Shaping a nanobody against a Crossiella DivIVA domain-containing protein

A tyrosine in a loop, flanked by arginines and lying near an acid-rich helical surface, marks the site we are studying. It belongs to a DivIVA domain-containing protein from an unclassified Crossiella, and our binder is a 124-residue nanobody. All structures and binding effects here come from computation, and none has been measured.

Target sequence: MNERGLTPKDIREVEFSMSTLLRRGYDEGEVDAFLDRVEATLRGADSVTARQVDEVTFSRPPLGRRGYNVDEVDAFLDQVVVTLSAVDEATG

Starting nanobody: QVQLVESGGGLVQPGGSLRLSCAASGFTAKIRVMAWFRQAPGKEREGVSWLSSSSGSTTYVDSVKDRFTISRHNANNTVYLQMNMLKPEDTAIYYCAALVSRLPPERAGNMDYWGQGTQVTVSS

Predicted complex (target, then binder):
Amino acid sequence: MNERGLTPKDIREVEFSMSTLLRRGYDEGEVDAFLDRVEATLRGADSVTARQVDEVTFSRPPLGRRGYNVDEVDAFLDQVVVTLSAVDEATG
Amino acid sequence: QVQLVESGGGLVQPGGSLRLSCAASGFTAKIRVMAWFRQAPGKEREGVSWLSSSSGSTTYVDSVKDRFTISRHNANNTVYLQMNMLKPEDTAIYYCAALVSRLPPERAGNMDYWGQGTQVTVSS
């Protein structure tokens, strides 16, 4: 169990494998843009909530493009939910 | 293994009511959305209603708003669709579906698991 939650560095440095053409992937741009907001939130410059992270959706990549592996992105965002939930309870 | 089992379909007169149930079992991944889709003869499967597991938020297509209510029993991953004021155009096979990813839930092609369906017939 991680004793501390995710940090802005953890968000900036996360990497995801690419999906295969046969599996569903998430659009890279949408995931990257959302993670920028998560990083900013952890630095105090944005206000993404745990609920927003839990419920965010991402489109499939454009035709002929691979996207980020769905399982890896979802697992990471589940960790973000845990991190932000701890912050929300402390302030709320 | 993973199963979605629908029940509660049947024959009903216009203006009548039916309650559909969907029992989910065998899931190891978090279910993010439970949904109902329907398919009328000769038509494509279309979405009807969606329930977010985390927030409890519900969404409906316009044609069923104020007539259909999606709900769940928290303890056992059972989802219901209460259908009131039924019309002949509601006649269809109704399918339960589950999404475990963050893909948009409105498209049938994004759903991860499907039930086998239950027939609803509204006779004029």
């Amino acid at each position: 169990m991680n004793e501390r939650g995710l940090t802005p560095k953890d968000i900036r440095e996360v990497e995801f494998s690419m999906s295969t053409l046969l599996r569903r992937g998430y659009d890279e741009g949408e995931v990257d843009a959302f993670l920028d907001r998560v990083e900013a939130t952890l630095r105090g410059a944005d206000s993404v909530t745990a609920r927003q992270v839990d419920e965010v959706t991402f489109s499939r990549p454009p035709l002929g493009r691979r996207g980020y592996n769905v399982d890896e992105v979802d697992a990471f965002l589940d960790q973000v939910v845990v991190t932000l939930s701890a912050v929300d309870e402390a302030t709320g | 293994q993973v199963q979605l089992v629908e029940s509660g379909g049947g024959l009903v007169q216009p203006g009548g009511s039916l309650r559909l149930s969907c029992a989910a079992s065998g899931f190891t991944a978090k279910i993010r959305v439970m949904a109902w889709f329907r398919q009328a003869p000769g038509k494509e499967r279309e979405g009807v209603s969606w329930l977010s597991s985390s927030s409890g938020s519900t969404t409906y297509v316009d044609s069923v708003k104020d007539r259909f209510t999606i709900s769940r029993h928290n303890a056992n991953n059972t989802v219901y669709l209460q259908m009131n004021m039924l019309k002949p155009e509601d006649t269809a096979i109704y399918y339960c579906a589950a999404l475990v990813s963050r893909l948009p839930p409105e498209r049938a092609g994004n759903m991860d698991y499907w039930g086998q369906g239950t027939q609803v017939t509204v006779s004029s």

Numbering runs sequentially along each chain, without an antibody scheme. At the start, the binder's CDR1 residues Lys30 and Arg32 form salt bridges with target Asp54, and Arg32 also reaches Asp78. In CDR2, Ser52, Ser54 and Ser55 hydrogen-bond to target Glu55. In CDR3, Arg102 lies against target Tyr26, Val56, Phe58 and Leu77 while pairing with Asp74 and Asp78. Every substitution is in the binder and is made on the current lead, initially this starting design.

1. Does predicted binding rise after Ser55Trp in CDR2? Result: Yes, it rises. The serine hydrogen-bonded to target Glu55, whereas the tryptophan spreads over target Arg51, Asp54 and Glu55 and hydrogen-bonds to Asp54. Binder Ser57 gains a bond to Arg51, while binder Arg32 and Ser54 each give one up. A broad ring probably helps by covering the aliphatic stems of these charged side chains. This design becomes the current lead.

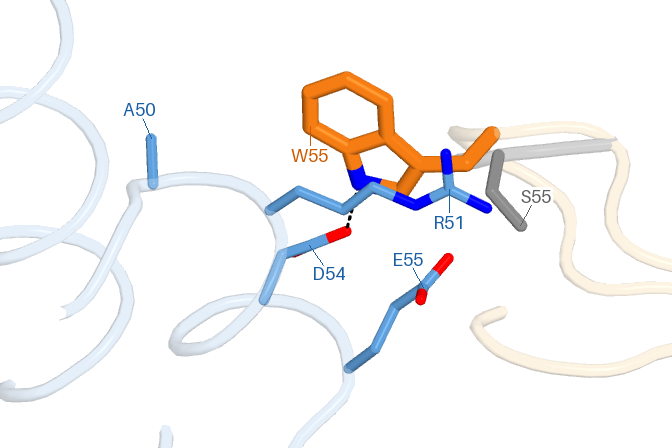
Ser55Trp beside target Arg51, Asp54 and Glu55, with the old side chain gray, the new one orange and target residues blue. In every panel, a dashed line is a polar contact in that particular model; the discussion ignores those that don't recur across predictions.

2. Would Trp55Thr/Ser57Thr/Leu99Gln/Val100Arg be expected to disrupt binding? Result: Yes, predicted binding is disrupted. In CDR2, Thr55 still meets target Arg51 and Glu55 but loses Asp54, and binder Thr57 adds a hydrogen bond to Glu55. In CDR3, position 99 stays off the target and Arg100 only grazes Asp71 and Asp74. Losing the large ring is a plausible cause, though the substitutions cannot be separated.

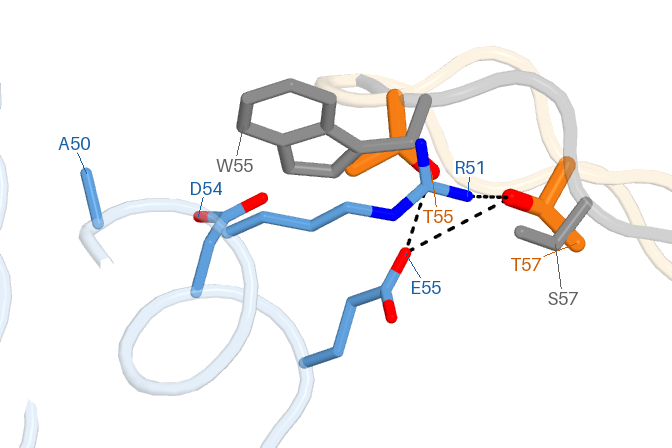
Trp55Thr and Ser57Thr with target Ala50, Arg51, Asp54 and Glu55.

3. Is Arg32Thr/Ser54Ile/Ser57Gly/Arg102Ile predicted to be a stronger or weaker binder than the current lead? Result: Much weaker. No reliable binding arrangement emerges, so we can only consider what is removed. The two arginines supplied salt bridges to target Asp54, Asp74 and Asp78, and the serines hydrogen-bonded to Asp54 and Arg51. Stripping positive charge from opposite an acidic surface is likely costly.

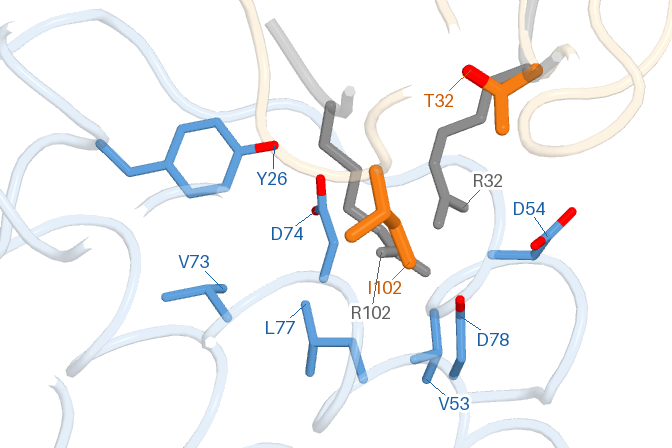
Arg102Ile and Arg32Thr, overlaid on the earlier pose, near target Tyr26, Asp54, Asp74, Leu77 and Asp78.

4. Is Trp55Arg/Ser57Ala/Ser101Ala/Leu103Ala an upgrade for predicted binding? Result: No, it is a large downgrade, and the complex cannot be placed with confidence. In the lead, Trp55 and Ser57 engage target Arg51, CDR3's Leu103 rests against target Tyr26 and Arg60, and Ser101 contributes little contact. Weakening two separate patches at once may explain the drop.

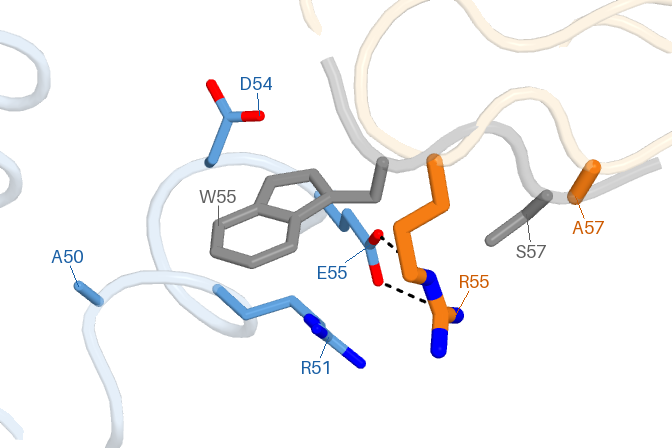
Trp55Arg and Ser57Ala with target Ala50, Arg51, Asp54 and Glu55.

5. Does the Arg32Ile variant bind the target more tightly than the current lead in the model? Result: No; predicted binding is weaker. This CDR1 arginine bridged target Asp54 and Asp78, while isoleucine merely brushes Asp54. Binder Arg102 picks up a salt bridge to Asp54, and Leu103 leaves target Arg60. A short, nonpolar side chain seems a poor partner for these carboxylates.

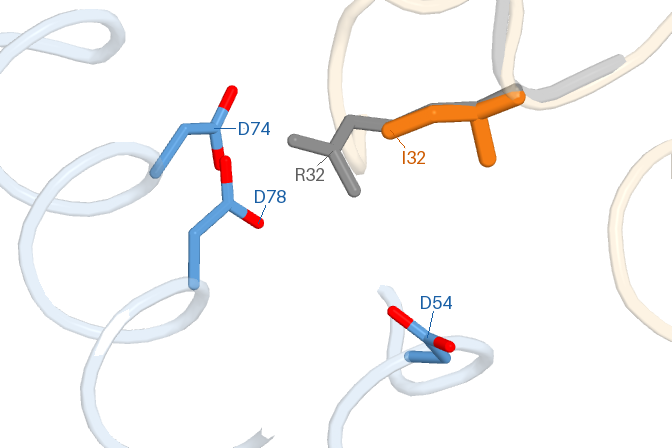
Arg32Ile facing target Asp54, Asp74 and Asp78.

6. Does computed binding rise after Ser101Phe in CDR3? Result: No, it stays flat. The serine skimmed target Tyr26, Val70 and Asp74, and the phenylalanine settles against Arg23 and Val70. Elsewhere, binder Trp55 reaches target Val81 but loses Glu55, and both it and Ser54 lose hydrogen bonds to Asp54. Gains and losses may cancel, and the lead keeps Ser101.

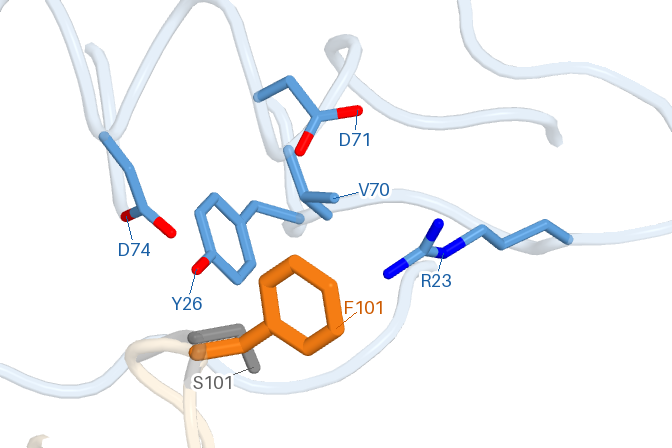
Ser101Phe among target Arg23, Tyr26, Val70, Asp71 and Asp74.

7. Would Trp55Gln/Leu103Val/Pro104Asp/Gly109Glu disrupt modelled binding? Result: Yes, severely. Of the tryptophan's target partners, Gln55 keeps only Arg51. Val103 still meets target Tyr26 and Arg60, but Asp104 gives up the proline's contact with Phe58 and Ser59. The backbone of Glu109 bonds to target Arg24, while binder Ser52, Ser57 and Asn110 lose hydrogen bonds. The damage is too widespread to assign to one substitution.

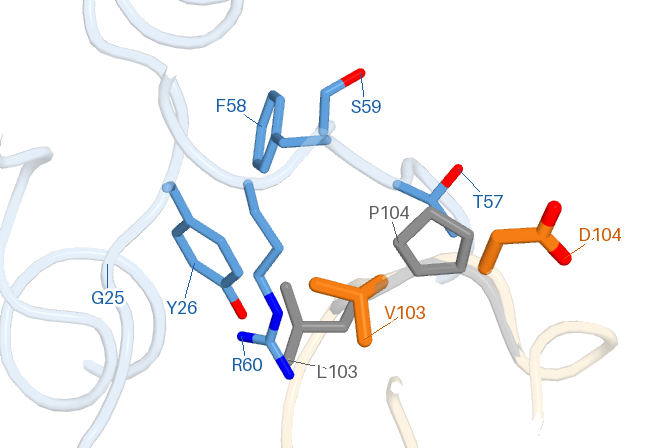
Leu103Val and Pro104Asp near target Tyr26, Thr57, Phe58, Ser59 and Arg60.

8. Is the Ser57Asp variant a stronger or weaker predicted binder than the current lead? Result: Neither, it is about on par. The CDR2 serine's hydrogen bond to target Arg51 becomes a salt bridge, but the new carboxylate also sits near target Glu55. Repulsion plausibly offsets attraction, a reminder to check all the neighbors of a new charge. The lead is unchanged.

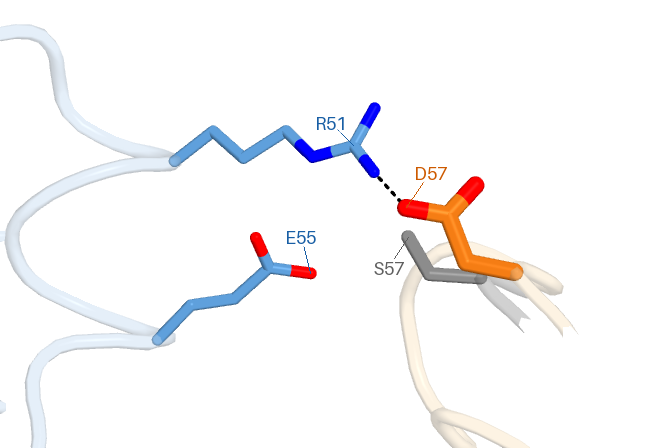
Ser57Asp with target Arg51 and Glu55.

9. Is Ser57Arg/Ser101Thr/Leu103Val/Asn110Arg an upgrade for computed binding? Result: No, it is a steep downgrade, with no trustworthy pose. Binder Ser57 and Asn110 hydrogen-bonded to target Arg51 and Arg60 respectively, so both new arginines could face positive charge. Repulsion is a reasonable guess, but the shorter side chain at 103, beside target Tyr26, or the threonine at 101 may also matter.

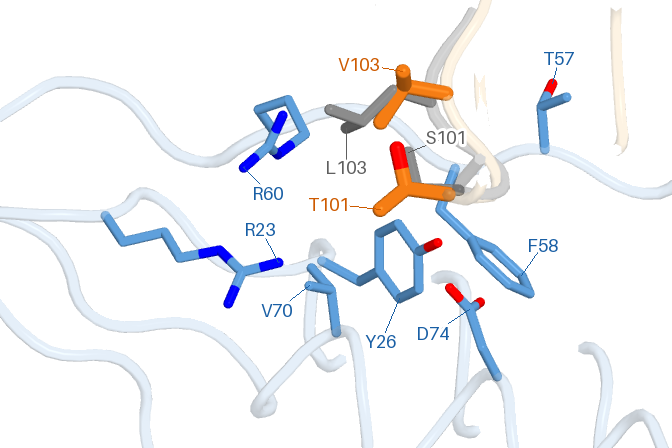
Leu103Val and Ser101Thr near target Tyr26, Phe58, Arg60, Val70 and Asp74.

10. Is the Pro104Asp variant predicted to grip the target more tightly than the current lead? Result: No, binding is essentially unchanged in the model. The CDR3 proline lay against target Phe58 and Ser59, while aspartate only grazes Thr57 and Phe58. That contact appears dispensable, and this substitution alone does not account for the fall in design 7. Proline stays.

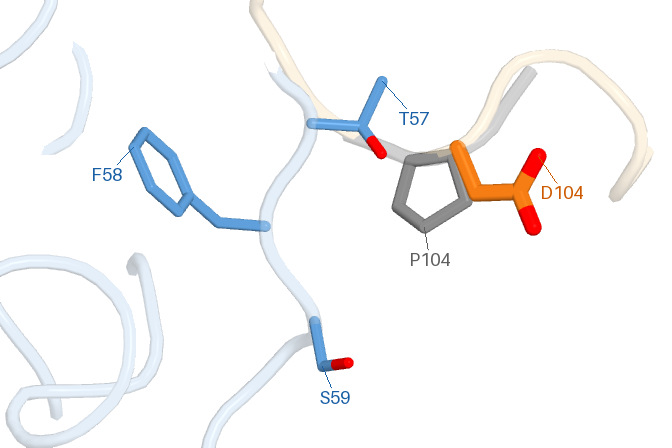
Pro104Asp beside target Thr57, Phe58 and Ser59.

11. Does predicted binding rise after Trp55Arg? Result: No, it falls. Arginine forms a salt bridge with target Glu55, but it abandons Asp54 and brings positive charge close to target Arg51. Binder Ser52 and Ser57 lose hydrogen bonds, while Arg32 and Ser54 regain theirs. This mixed-charge patch seems to prefer a broad, neutral ring to an ion pair.

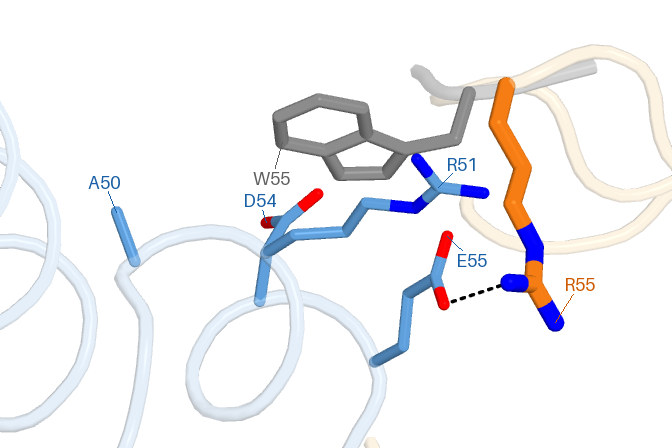
Trp55Arg with target Ala50, Arg51, Asp54 and Glu55.

12. Would Arg32Ser/Ser54Asn/Gly109Leu/Asn110Ile be expected to disrupt binding? Result: Yes, predicted binding suffers badly, and no dependable pose is found. The substitutions remove Arg32's salt bridges to target Asp54 and Asp78, alter Ser54's partnership with Asp54, and put nonpolar side chains where Gly109 and Asn110 approached target Arg60. Design 5 makes the lost arginine a suspect, though perhaps not the only one.

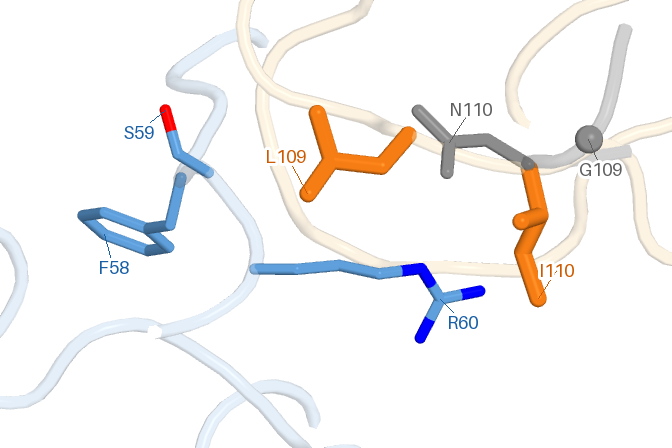
Asn110Ile and Gly109Leu, overlaid on the earlier pose, near target Phe58, Ser59 and Arg60.

13. Is the Ser52His variant predicted to be a stronger or weaker binder than the current lead? Result: Stronger. In CDR2, a hydrogen bond to target Glu55 gives way to a ring resting against that residue, and binder Pro104 gains contact with target Thr57. Yet binder Arg32, Ser54 and Trp55 all lose polar links to target Asp54. A better fit may be responsible, but the contacts do not clearly explain the gain. This becomes the current lead.

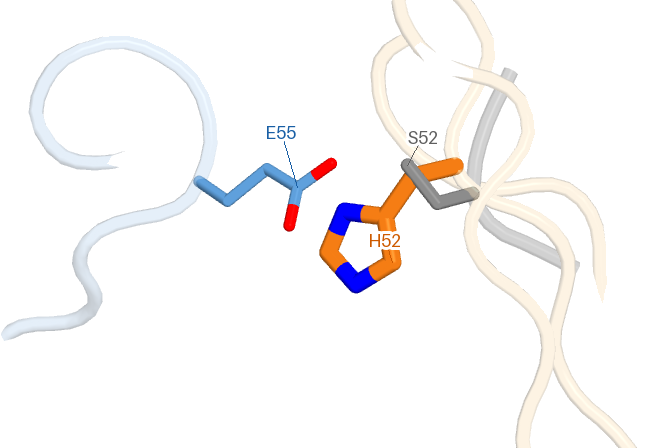
Ser52His beside target Glu55.

14. Is Pro104Asp an upgrade for predicted binding now that His52 is present? Result: No, it is a sideways move. Proline's contact with target Thr57 and Phe58 dwindles to a light touch with aspartate. As in design 10, the position seems tolerant, and the lead retains proline.

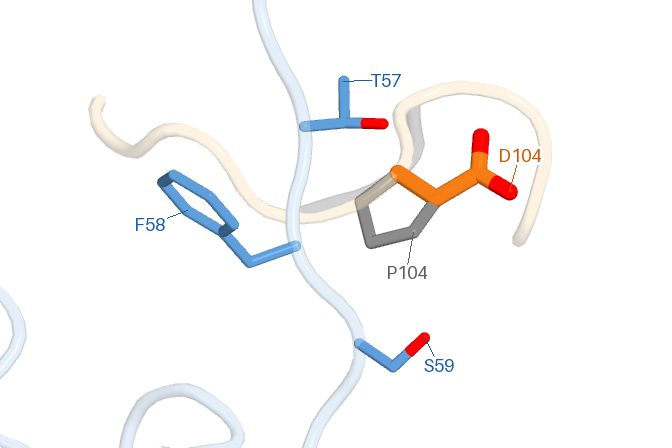
Pro104Asp with target Thr57, Phe58 and Ser59.

15. Does the Ala29Ser/Ser57Thr/Leu103Phe/Ala108Pro variant bind more tightly than the current lead in the model? Result: Yes, it is predicted to bind more tightly. Leu103 touched target Arg24 and Tyr26, whereas phenylalanine nestles among Gly25, Tyr26, Ser59, Arg60 and Val70. Binder Thr57 preserves the serine's hydrogen bonds to target Arg51 and Glu55 and fits more closely against Arg51. Positions 29 and 108 make no lasting target contact. Better filling at 103 is an appealing explanation, but it is not isolated. All four substitutions enter the current lead.

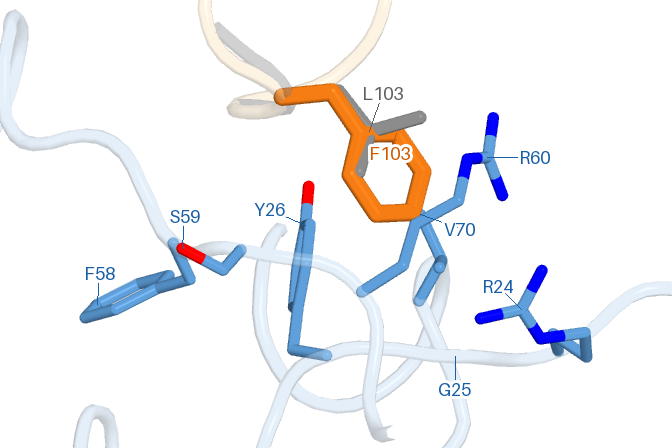
Leu103Phe among target Gly25, Tyr26, Ser59, Arg60 and Val70.

16. Does computed binding rise after Lys30Phe/Arg32Asn/His52Tyr/Phe103Glu? Result: No, it falls sharply, leaving no credible pose. CDR1 gives up the charges that paired with target Asp54 and Asp78, the ring beside target Glu55 grows, and a carboxylate replaces the phenyl group next to target Tyr26 and Val70. Any of these could contribute.

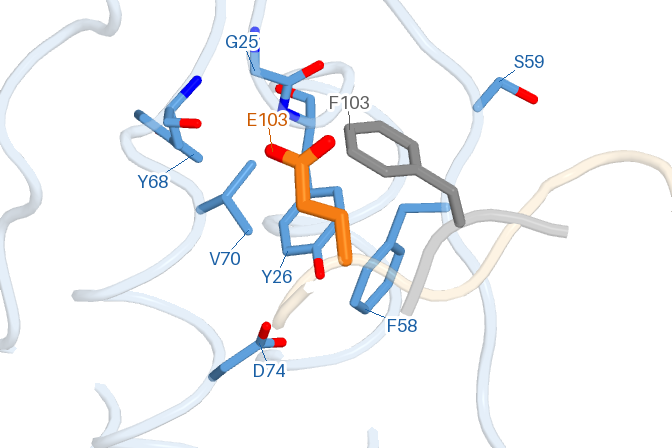
Phe103Glu, overlaid on the earlier pose, near target Tyr26, Phe58, Val70 and Asp74.

17. Would Arg32Asn alone disrupt modelled binding? Result: Yes, it is disrupted. Arginine lay along target Asp74 and formed a salt bridge with Asp78, but asparagine holds no persistent contact. Binder Thr57 also loosens against target Arg51. Since both polar asparagine and nonpolar isoleucine fall short, length and positive charge are probably what this position needs.

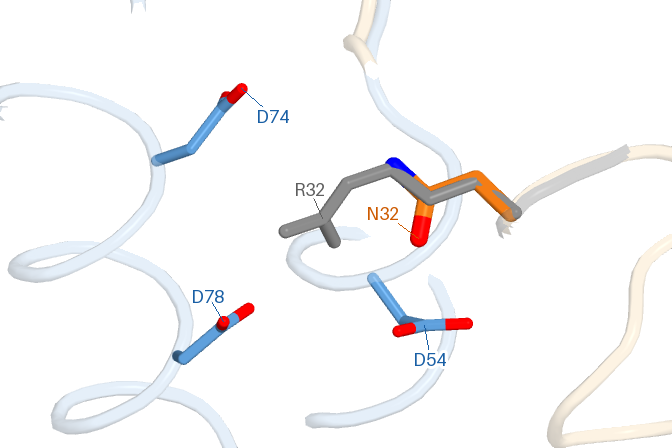
Arg32Asn facing target Asp54, Asp74 and Asp78.

18. Is the Phe103Tyr variant a stronger or weaker predicted binder than the current lead? Result: Neither, the two are about level. Tyrosine keeps the ring's contacts with target Tyr26, Ser59, Arg60 and Val70, and adds hydrogen bonds to Arg60 and the Gly25 backbone. These may only repay the cost of taking a hydroxyl out of water. Phenylalanine stays.

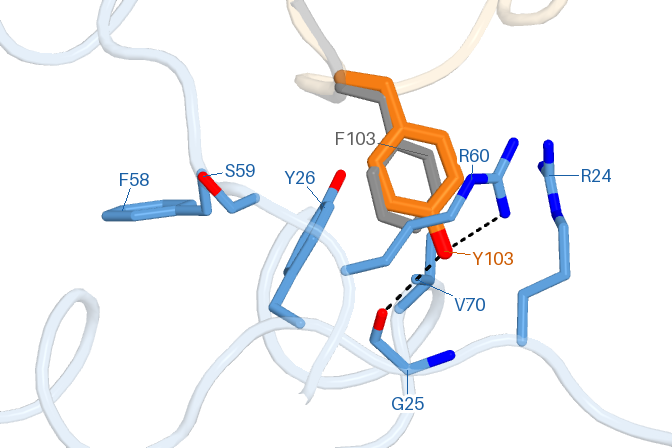
Phe103Tyr among target Arg24, Gly25, Tyr26, Ser59, Arg60 and Val70.

19. Is Phe103Gly an upgrade for predicted binding? Result: No, it is a major downgrade. With the ring gone from between target Tyr26, Arg60 and Val70, glycine makes only glancing contact. Binder Pro104 shifts from target Thr57 to Phe58, Asn110 finds target Arg24, and Arg32 slips off target Asp74. The vacated space, and perhaps a floppier CDR3, probably explain the loss.

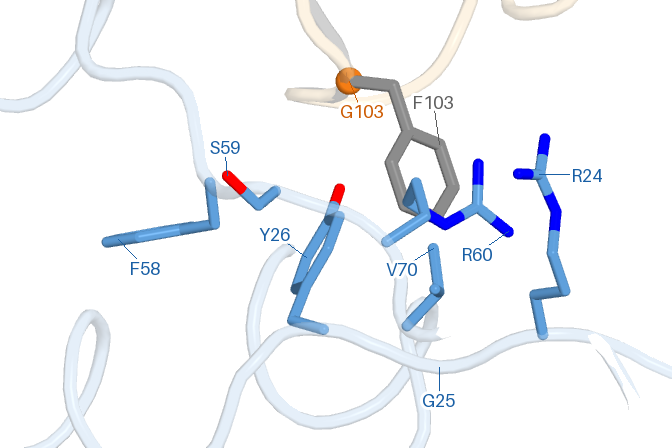
Phe103Gly with target Tyr26, Phe58, Arg60 and Val70.

The best overall is design 15, which carries Ala29Ser/Ser52His/Ser55Trp/Ser57Thr/Leu103Phe/Ala108Pro. It is predicted to bind far better than the starting nanobody, with a confidently modelled interface.

Final nanobody: QVQLVESGGGLVQPGGSLRLSCAASGFTSKIRVMAWFRQAPGKEREGVSWLHSSWGTTTYVDSVKDRFTISRHNANNTVYLQMNMLKPEDTAIYYCAALVSRFPPERPGNMDYWGQGTQVTVSS

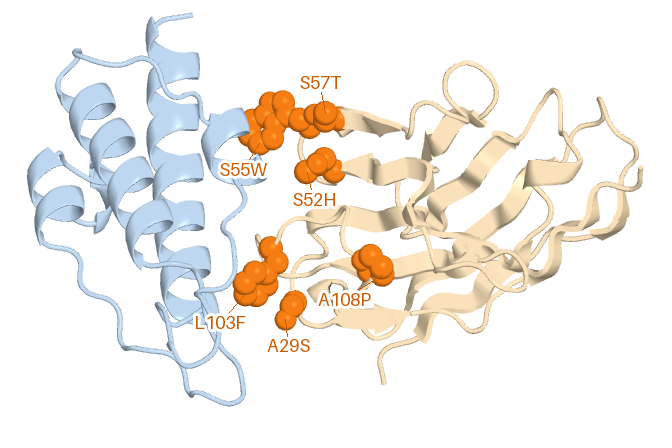
The final complex, with the target pale blue, the binder pale orange and side chains that differ from the start shown as orange spheres.

What, then, does this target want? The predictions favor long, positive side chains opposite its aspartates: binder Lys30 at Asp54, Arg32 at Asp78, and Arg102 at Asp74 and Asp78. Arg102 also makes backbone hydrogen bonds to target Tyr26 and Phe58 and looks central, although of these three only Arg32 is tested alone.

They also favor rings in CDR2, with Trp55 covering target Ala50, Arg51, Asp54 and Val81, and His52 against Glu55. A small polar residue at binder position 57 suits target Arg51 and Glu55. In CDR3, phenylalanine or tyrosine at 103 fills the space by target Tyr26, Arg60 and Val70, while positions 101 and 104 show some latitude.

The predictions argue against replacing Arg32 with a short neutral residue, removing the ring at 55 or 103, and placing positive charge beside target Arg51. On this surface, an extra hydrogen bond or salt bridge is not by itself a reason to expect tighter binding.